Biochemist: The target is a DUF4406 domain-containing protein from Sphingobacteriaceae: MNKPKLYISGAITGKPDLNRTKFANATKTFRDLGYIVVNPHEICYDLKEDEWNQCMRRCIIALMDCDTVILLDDWQSSTGATVEYQLAFGIGMEVFNIDLFLKCIQP

The starting minibinder is: SEELEERFERIARRQMEQAENAAQRALRRNGREDNEETAKEVEELLEEYIEEIKEVFEEILDEIMEQ

Modelled complex:
């Protein structure tokens, strides 16, 4: 049984510490369950906050190699997450908010 | 204006259908499709997620209509 490759999407800009802990916690949760997970902060580790466009380009490339997008609970207020969500739906990827996905996969 | 509203509604409906289908596929992949309690909890969470999708589209439409 193949597990989907996950992309974590959520609010970064304007959040305390750019929400690094929230992304890291979600990433760890799914990696502990055996999923391959893409965390945007790991993709953009060497970029400054004002290099948003470069980070978005890297992340979109990485997202296109994933099977599923997982939306964190603050995604609706995020321009970046909204772009990722629209792209993912538009090309036929599966898209879930995190609570829904967790319920579908946990025993 | 009416045509734009209808286009947004169609896109949103398609995304809601995709979200429903994705949830059913995930339940099936994980062997939970026959668990009544899980299916009920998933339906409740799916309804909340669908409302999130609707809110995003309503926000966009409200911004456009304010012009």
């Amino acid at each position: 049984m193949n597990k989907p490759k996950l992309y974590i999407s959520g609010a970064i800009t304007g959040k305390p510490d750019l929400n690094r802990t929230k992304f890291a916690n979600a990433t760890k949760t799914f990696r502990d369950l055996g999923y391959i997970v893409v965390n945007p902060h790991e993709i953009c580790y060497d970029l400054k906050e004002d290099e948003w466009n470069q980070c978005m380009r890297r992340c979109i490339i990485a997202l296109m190699d994933c099977d599923t997008v997982i939306l964190l609970d603050d995604w609706q207020s995020s321009t970046g997450a909204t772009v990722e969500y629209q792209l993912a739906f538009g090309i036929g990827m599966e898209v879930f908010n995190i609570d829904l996905f967790l319920k579908c996969i946990q025993p | 204006s009416e045509e734009l509203e209808e286009r947004f509604e169609r896109i949103a409906r398609r995304q809601m259908e995709q979200a429903e289908n994705a949830a059913q596929r995930a339940l099936r992949r994980n062997g939970r499709e026959d668990n009544e309690e899980t299916a009920k909890e998933v339906e409740e969470l799916l309804e909340e997620y669908i409302e999130e999708i609707k809110e995003v589209f309503e926000e966009i439409l409200d911004e456009i209509m304010e012009q």

Structural biologist: All structures and outcomes here are computed rather than measured, so real binding may differ.

Biochemist: What happens when binder leucine 27 changes to glutamate and glutamate 55 to aspartate?

Structural biologist: Leu27 rests against target Cys104, and Glu55 hydrogen-bonds to target Gln76. Predicted binding is greatly reduced, so the starting design remains the parent. The model cannot place the variant reliably; a charge replacing a nonpolar contact may be partly responsible.

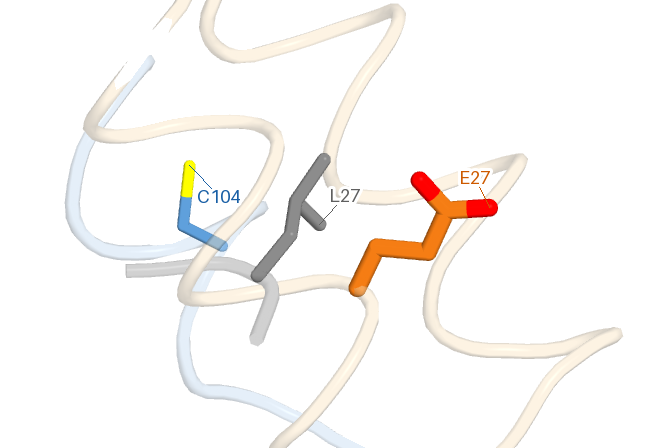
Leucine 27 to glutamate, overlaid on the parent's pose near target Cys104, with the old side chain gray, the new orange and target residues blue. Only one of the repeated predictions is pictured each time, with dashes for its possible hydrogen bonds; only those that persist from model to model count as bonds in the text.

Biochemist: How about glutamine 15 to asparagine, tyrosine 49 to phenylalanine and valine 56 to histidine?

Structural biologist: Gln15 hydrogen-bonds to target Tyr85 and Gln86 and touches Phe89. Tyr49 sits among target Leu71, Val95, Phe96, Asn97 and Leu100, bonding to Val95's backbone. Val56 touches target Trp75 and Gln76. This variant comes out ahead in the prediction and becomes the parent.

His56 keeps valine's neighbors and adds hydrogen bonds to target Thr82, Tyr85 and the Gln76 backbone. Phe49 fills the same pocket without the hydroxyl bond, Asn15 retains only target Phe89, and binder Glu52 and Glu55 lose bonds to target Gln76. Histidine's longer, polar reach may outweigh these losses, though no change is tested alone.

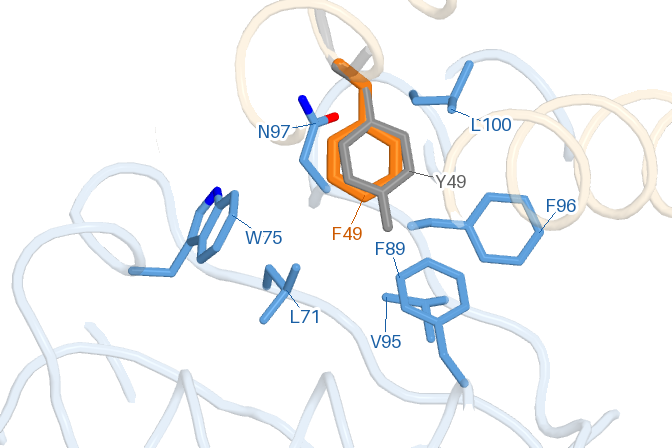
Tyrosine 49 to phenylalanine, among target Leu71, Val95, Phe96 and Leu100.

Biochemist: And arginine 29 to asparagine, threonine 38 to alanine and glutamate 52 to glutamine?

Structural biologist: Arg29 forms a salt bridge with target Glu94, while Thr38 grazes target Lys103 and Gln106. Glu52 hydrogen-bonds to target Trp75 and Asn97 and touches Gln76. Predicted binding is essentially unchanged, and the parent stays.

Asn29 loses steady contact, Ala38 remains peripheral, and Gln52 keeps target Trp75 and Gln76 but not Asn97. New contacts may compensate: binder Arg32 bonds to target Lys103's backbone, and Phe49 reaches target Trp75.

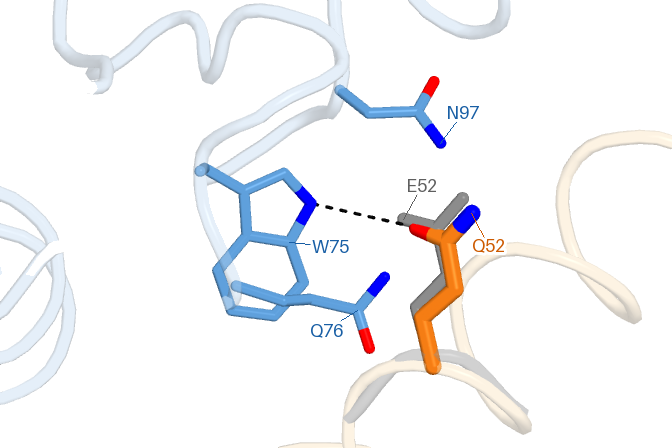
Glutamate 52 to glutamine, beside target Trp75, Gln76 and Asn97.

Biochemist: What of phenylalanine 49 to methionine with glutamate 55 to leucine?

Structural biologist: Phe49 occupies the largely hydrophobic pocket, and Glu55 now only brushes target Gln76. Computed binding goes down. Met49 misses target Leu71 and Leu100, and Leu55 finds no lasting partner. A flexible chain probably fills this pocket less well than a broad ring.

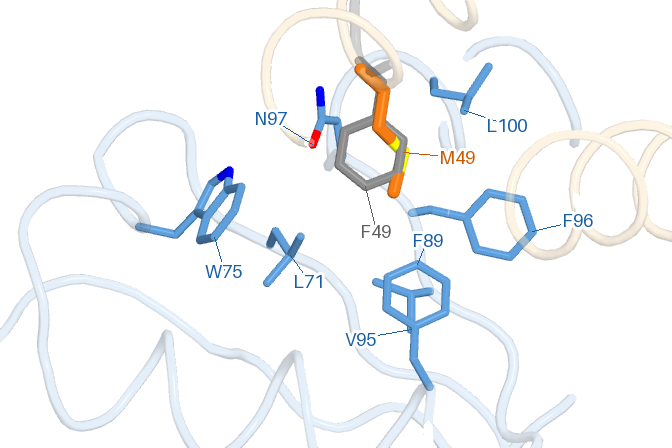
Phenylalanine 49 to methionine, with target Leu71, Phe96 and Leu100.

Biochemist: This round changes glutamine 18 to isoleucine, alanine 22 to glycine and valine 42 to threonine. What follows?

Structural biologist: Gln18 lies against target Phe89 and bonds to its backbone. Ala22 meets target Glu94 and Phe96; Val42 meets target Lys103 and Cys104. The variant comes out behind in the prediction. Ile18 keeps the packing without the bond, while Gly22 and Thr42 make only glancing contact. Lost nonpolar packing and glycine's tendency to loosen helices could both contribute.

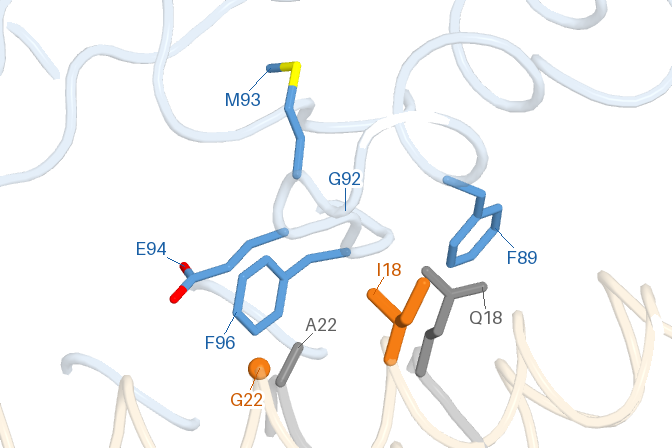
Glutamine 18 to isoleucine and alanine 22 to glycine, facing target Phe89, Glu94 and Phe96.

Biochemist: What about leucine 27 to tyrosine, leucine 45 to isoleucine and glutamate 52 to proline?

Structural biologist: Leu27 touches target Cys104, Leu45 lies against target Asp99, Leu100 and Lys103, and Glu52 bonds to target Trp75 and Asn97. By the model, this design is far less likely to bind, and no dependable complex emerges. Proline is a plausible cause, since it disrupts helices and cannot supply glutamate's hydrogen bonds.

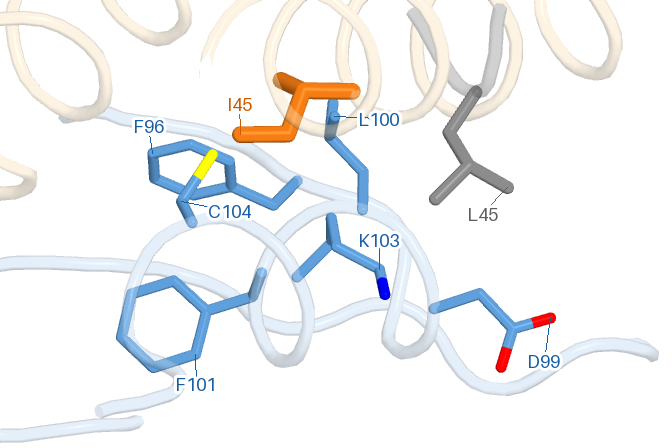
Leucine 45 to isoleucine, overlaid on the parent's pose near target Asp99, Leu100 and Lys103.

Biochemist: Suppose alanine 22 goes to phenylalanine, valine 42 to leucine and phenylalanine 49 to glutamine?

Structural biologist: Ala22 sits against target Glu94 and Phe96, Val42 against target Lys103 and Cys104, and Phe49 in its pocket. Computed binding drops sharply, leaving the binder's placement uncertain. Larger residues may crowd the first two sites, while glutamine probably suits the pocket poorly.

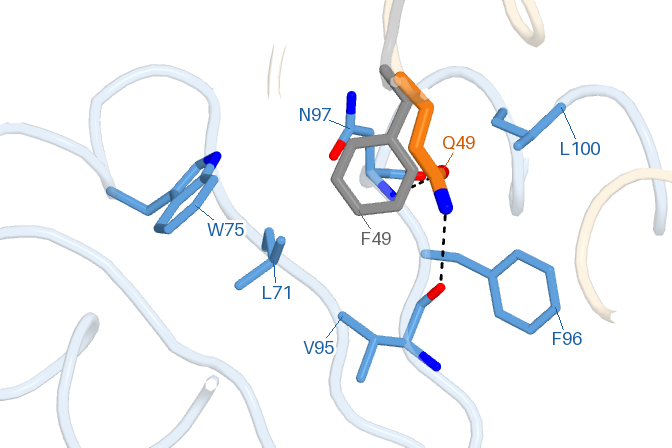
Phenylalanine 49 to glutamine, with target Leu71, Val95 and Phe96.

Biochemist: How do arginine 25 to lysine, phenylalanine 49 to tyrosine and glutamate 52 to lysine fare?

Structural biologist: Arg25 pairs with target Glu94, Phe49 fills the pocket, and Glu52 bonds to target Trp75 and Asn97. The variant falls far behind in the prediction. Lys25 loses the salt bridge, Lys52 contacts only target Gln76, and binder His56 loses its bond to target Thr82. Tyr49 recovers its original contacts, so the other changes seem likelier causes.

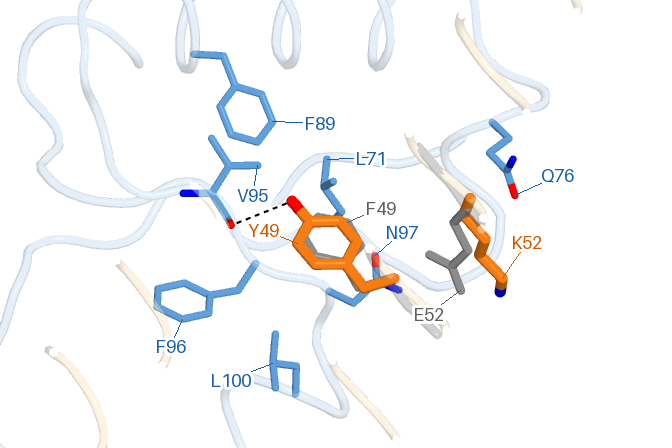
Phenylalanine 49 to tyrosine and glutamate 52 to lysine, near target Gln76, Val95 and Asn97.

Biochemist: And arginine 29 to tyrosine with leucine 46 to phenylalanine?

Structural biologist: Arg29 pairs with target Glu94, and Leu46 touches target Leu100. Predicted binding is much reduced. Tyr29 meets target Met1 instead, while Phe46 keeps leucine's partner. Losing this salt bridge is tolerated in the round with Asn29, so the contacts alone don't explain the drop.

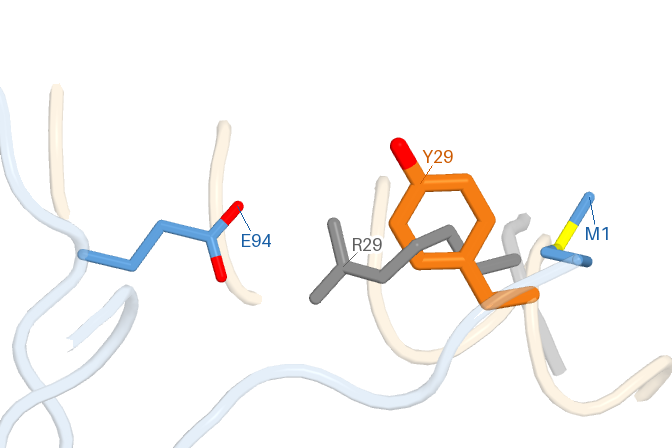
Arginine 29 to tyrosine, with target Met1 and Glu94.

Biochemist: What if leucine 46 to phenylalanine comes with glutamate 41 to glycine and glutamate 55 to phenylalanine?

Structural biologist: Leu46 meets target Leu100, Glu41 forms a salt bridge with target Lys103, and Glu55 skims target Gln76. Computed binding goes down. Gly41 loses the bridge, and neither phenylalanine gains a partner. Glycine may weaken the second helix, and the extra bulk at 46 may fit poorly.

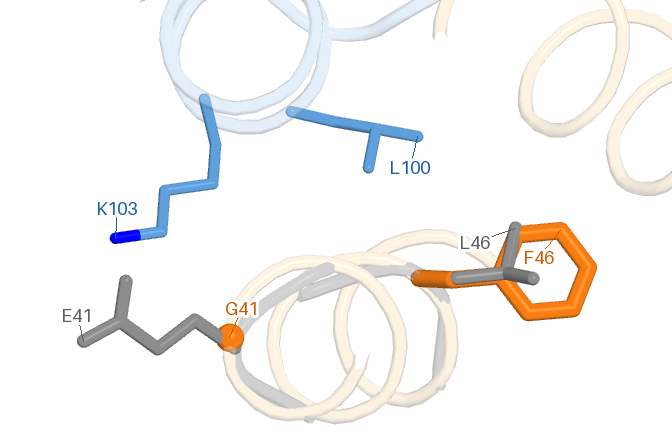
Glutamate 41 to glycine and leucine 46 to phenylalanine, beside target Leu100 and Lys103.

Biochemist: What comes of arginine 29 to lysine, asparagine 30 to aspartate and phenylalanine 49 to tyrosine?

Structural biologist: Arg29 pairs with target Glu94, Asn30 rests on target Ile105, and Phe49 holds the pocket. The model makes binding far less likely and gives no trustworthy arrangement, so contacts offer no explanation. Tyr49 fits in the starting design, which casts some suspicion on the other changes, perhaps Asp30's new charge.

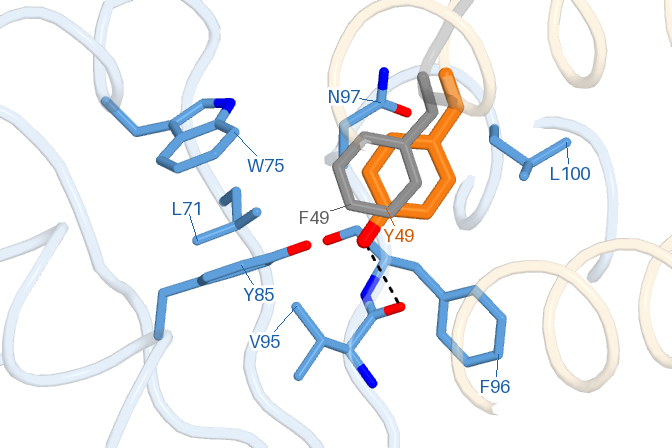
Phenylalanine 49 to tyrosine, among target Leu71, Val95 and Phe96.

Biochemist: How about glutamate 41 to isoleucine and leucine 45 to glutamate?

Structural biologist: Glu41 pairs with target Lys103, and Leu45 touches target Asp99, Leu100 and Lys103. The prediction is about level, so the parent is kept. Ile41 touches target Lys103 without a salt bridge. Glu45 retains target Leu100 and Lys103 but sits near the similarly charged Asp99. This stretch appears forgiving.

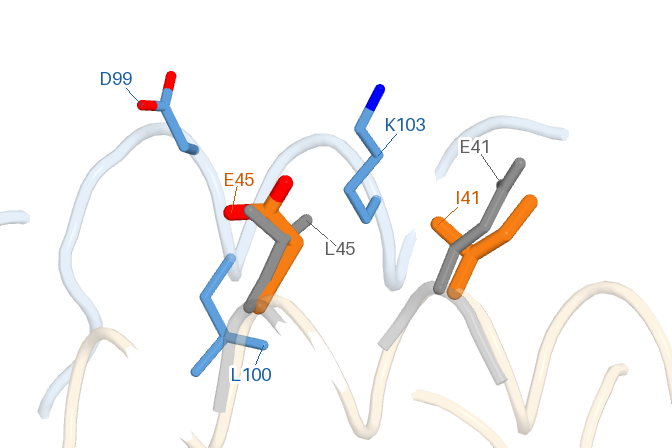
Leucine 45 to glutamate and glutamate 41 to isoleucine, facing target Asp99, Leu100 and Lys103.

Biochemist: And arginine 29 to asparagine, leucine 46 to tryptophan and phenylalanine 49 to histidine?

Structural biologist: Arg29 engages target Glu94, while Leu46 and the pocket residue Phe49 share target Leu100. Computed binding falls steeply, with no reliable bound structure. Asn29 is tolerated earlier, so tryptophan's bulk or histidine's polarity is the likelier problem.

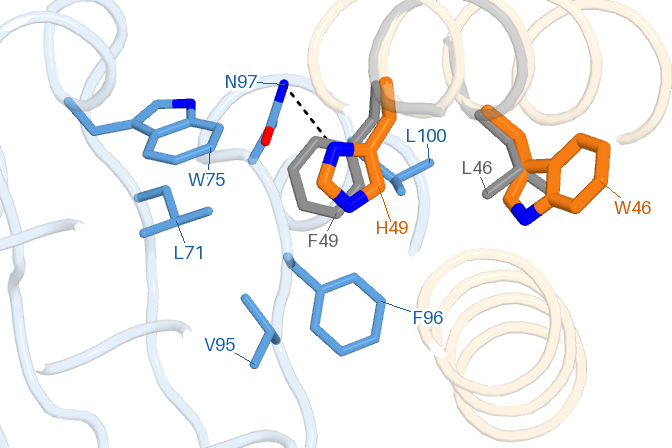
Phenylalanine 49 to histidine and leucine 46 to tryptophan, near target Leu71, Phe96 and Leu100.

Biochemist: What about asparagine 15 to threonine, arginine 25 to tyrosine and glutamate 52 to leucine?

Structural biologist: Asn15 touches target Phe89, Arg25 pairs with target Glu94, and Glu52 bonds to target Trp75 and Asn97. Predicted binding is greatly reduced. Thr15 keeps its neighbor, but Tyr25 scarcely reaches target Glu94, and Leu52 merely leans on target Gln76. The lost salt bridge and hydrogen bonds probably matter, as in the round with lysines at both positions.

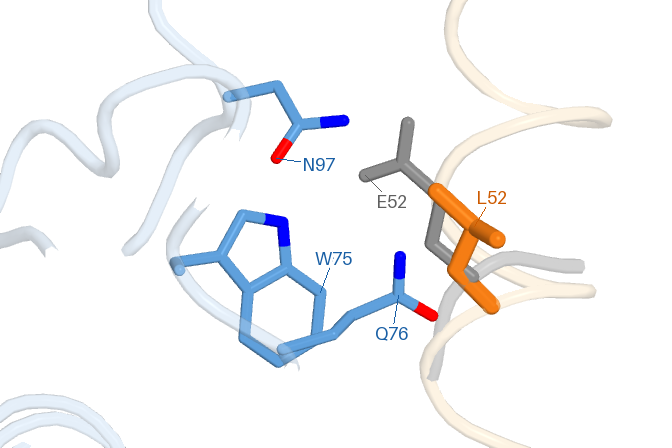
Glutamate 52 to leucine, with target Trp75, Gln76 and Asn97.

Biochemist: What happens with glutamine 18 to methionine and leucine 45 to alanine?

Structural biologist: Gln18 touches target Phe89 and bonds to its backbone; Leu45 meets target Asp99, Leu100 and Lys103. Predicted binding is improved, making this the parent.

Met18 spans target Phe89 and Gly92, while binder Arg14 takes over the backbone bond. Ala45 retains only target Leu100, binder Glu41 loses its salt bridge, and binder Glu48 sits near the negative target Asp99. Methionine's nonpolar reach and alanine's preference for helices may outweigh those costs, though their effects cannot be separated.

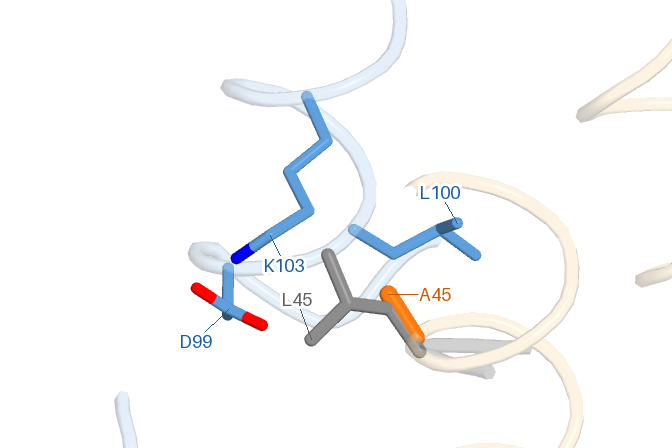
Leucine 45 to alanine, beside target Asp99, Leu100 and Lys103.

Biochemist: And glutamine 24 to phenylalanine, aspartate 34 to glutamate and isoleucine 60 to arginine?

Structural biologist: Gln24 and the loop residue Asp34 have no consistent target partner, and Ile60 grazes target Thr82. The variant comes out behind in the prediction. Phe24 and Glu34 remain unengaged, Arg60 brushes target Gln86, and binder His56 loses its bond to target Gln76's backbone. An indirect disturbance is possible, but the contacts explain little.

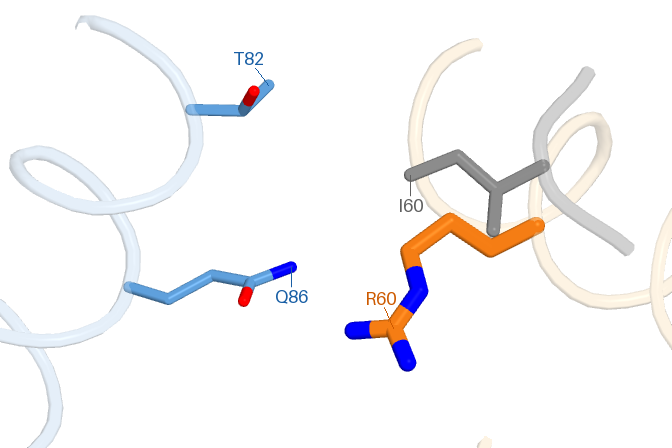
Isoleucine 60 to arginine, near target Thr82 and Gln86.

Biochemist: Which design leads overall?

Structural biologist: The predictions put first the one carrying Asn15, Met18, Ala45, Phe49 and His56: SEELEERFERIARRNMEMAENAAQRALRRNGREDNEETAKEVEEALEEFIEEIKEHFEEILDEIMEQ

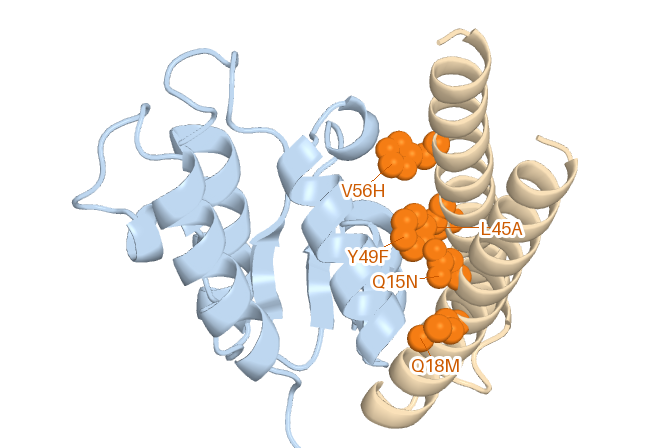
The final complex, with the target pale blue, the binder pale orange and side chains that differ from the start as orange spheres.

Biochemist: So what does this target want from a binder?

Structural biologist: The predictions favor a hydrophobic center flanked by polar contacts, although changes always come in groups, so individual preferences are inferred. On the binder's second helix, that means phenylalanine at 49 against target Leu71, Val95, Phe96 and Leu100, with modest nonpolar residues at 42 and 46. Position 52 suits glutamate or glutamine bonding to target Trp75, and 56 suits histidine reaching target Gln76, Thr82 and Tyr85.

On the first helix, they favor methionine at 18 over target Phe89, alanine at 22 against target Phe96, and arginine at 25 paired with target Glu94. Binder positions 41 and 45 allow more variety, and the salt bridge from 29 appears dispensable.

Designs fare worse in the model when they include glutamine, histidine or methionine at 49, aromatic bulk at 22 or 46, glycine or proline within the helices, or the combined loss of the salt bridge at 25 and the hydrogen bonds from 52 to target Trp75 and Asn97.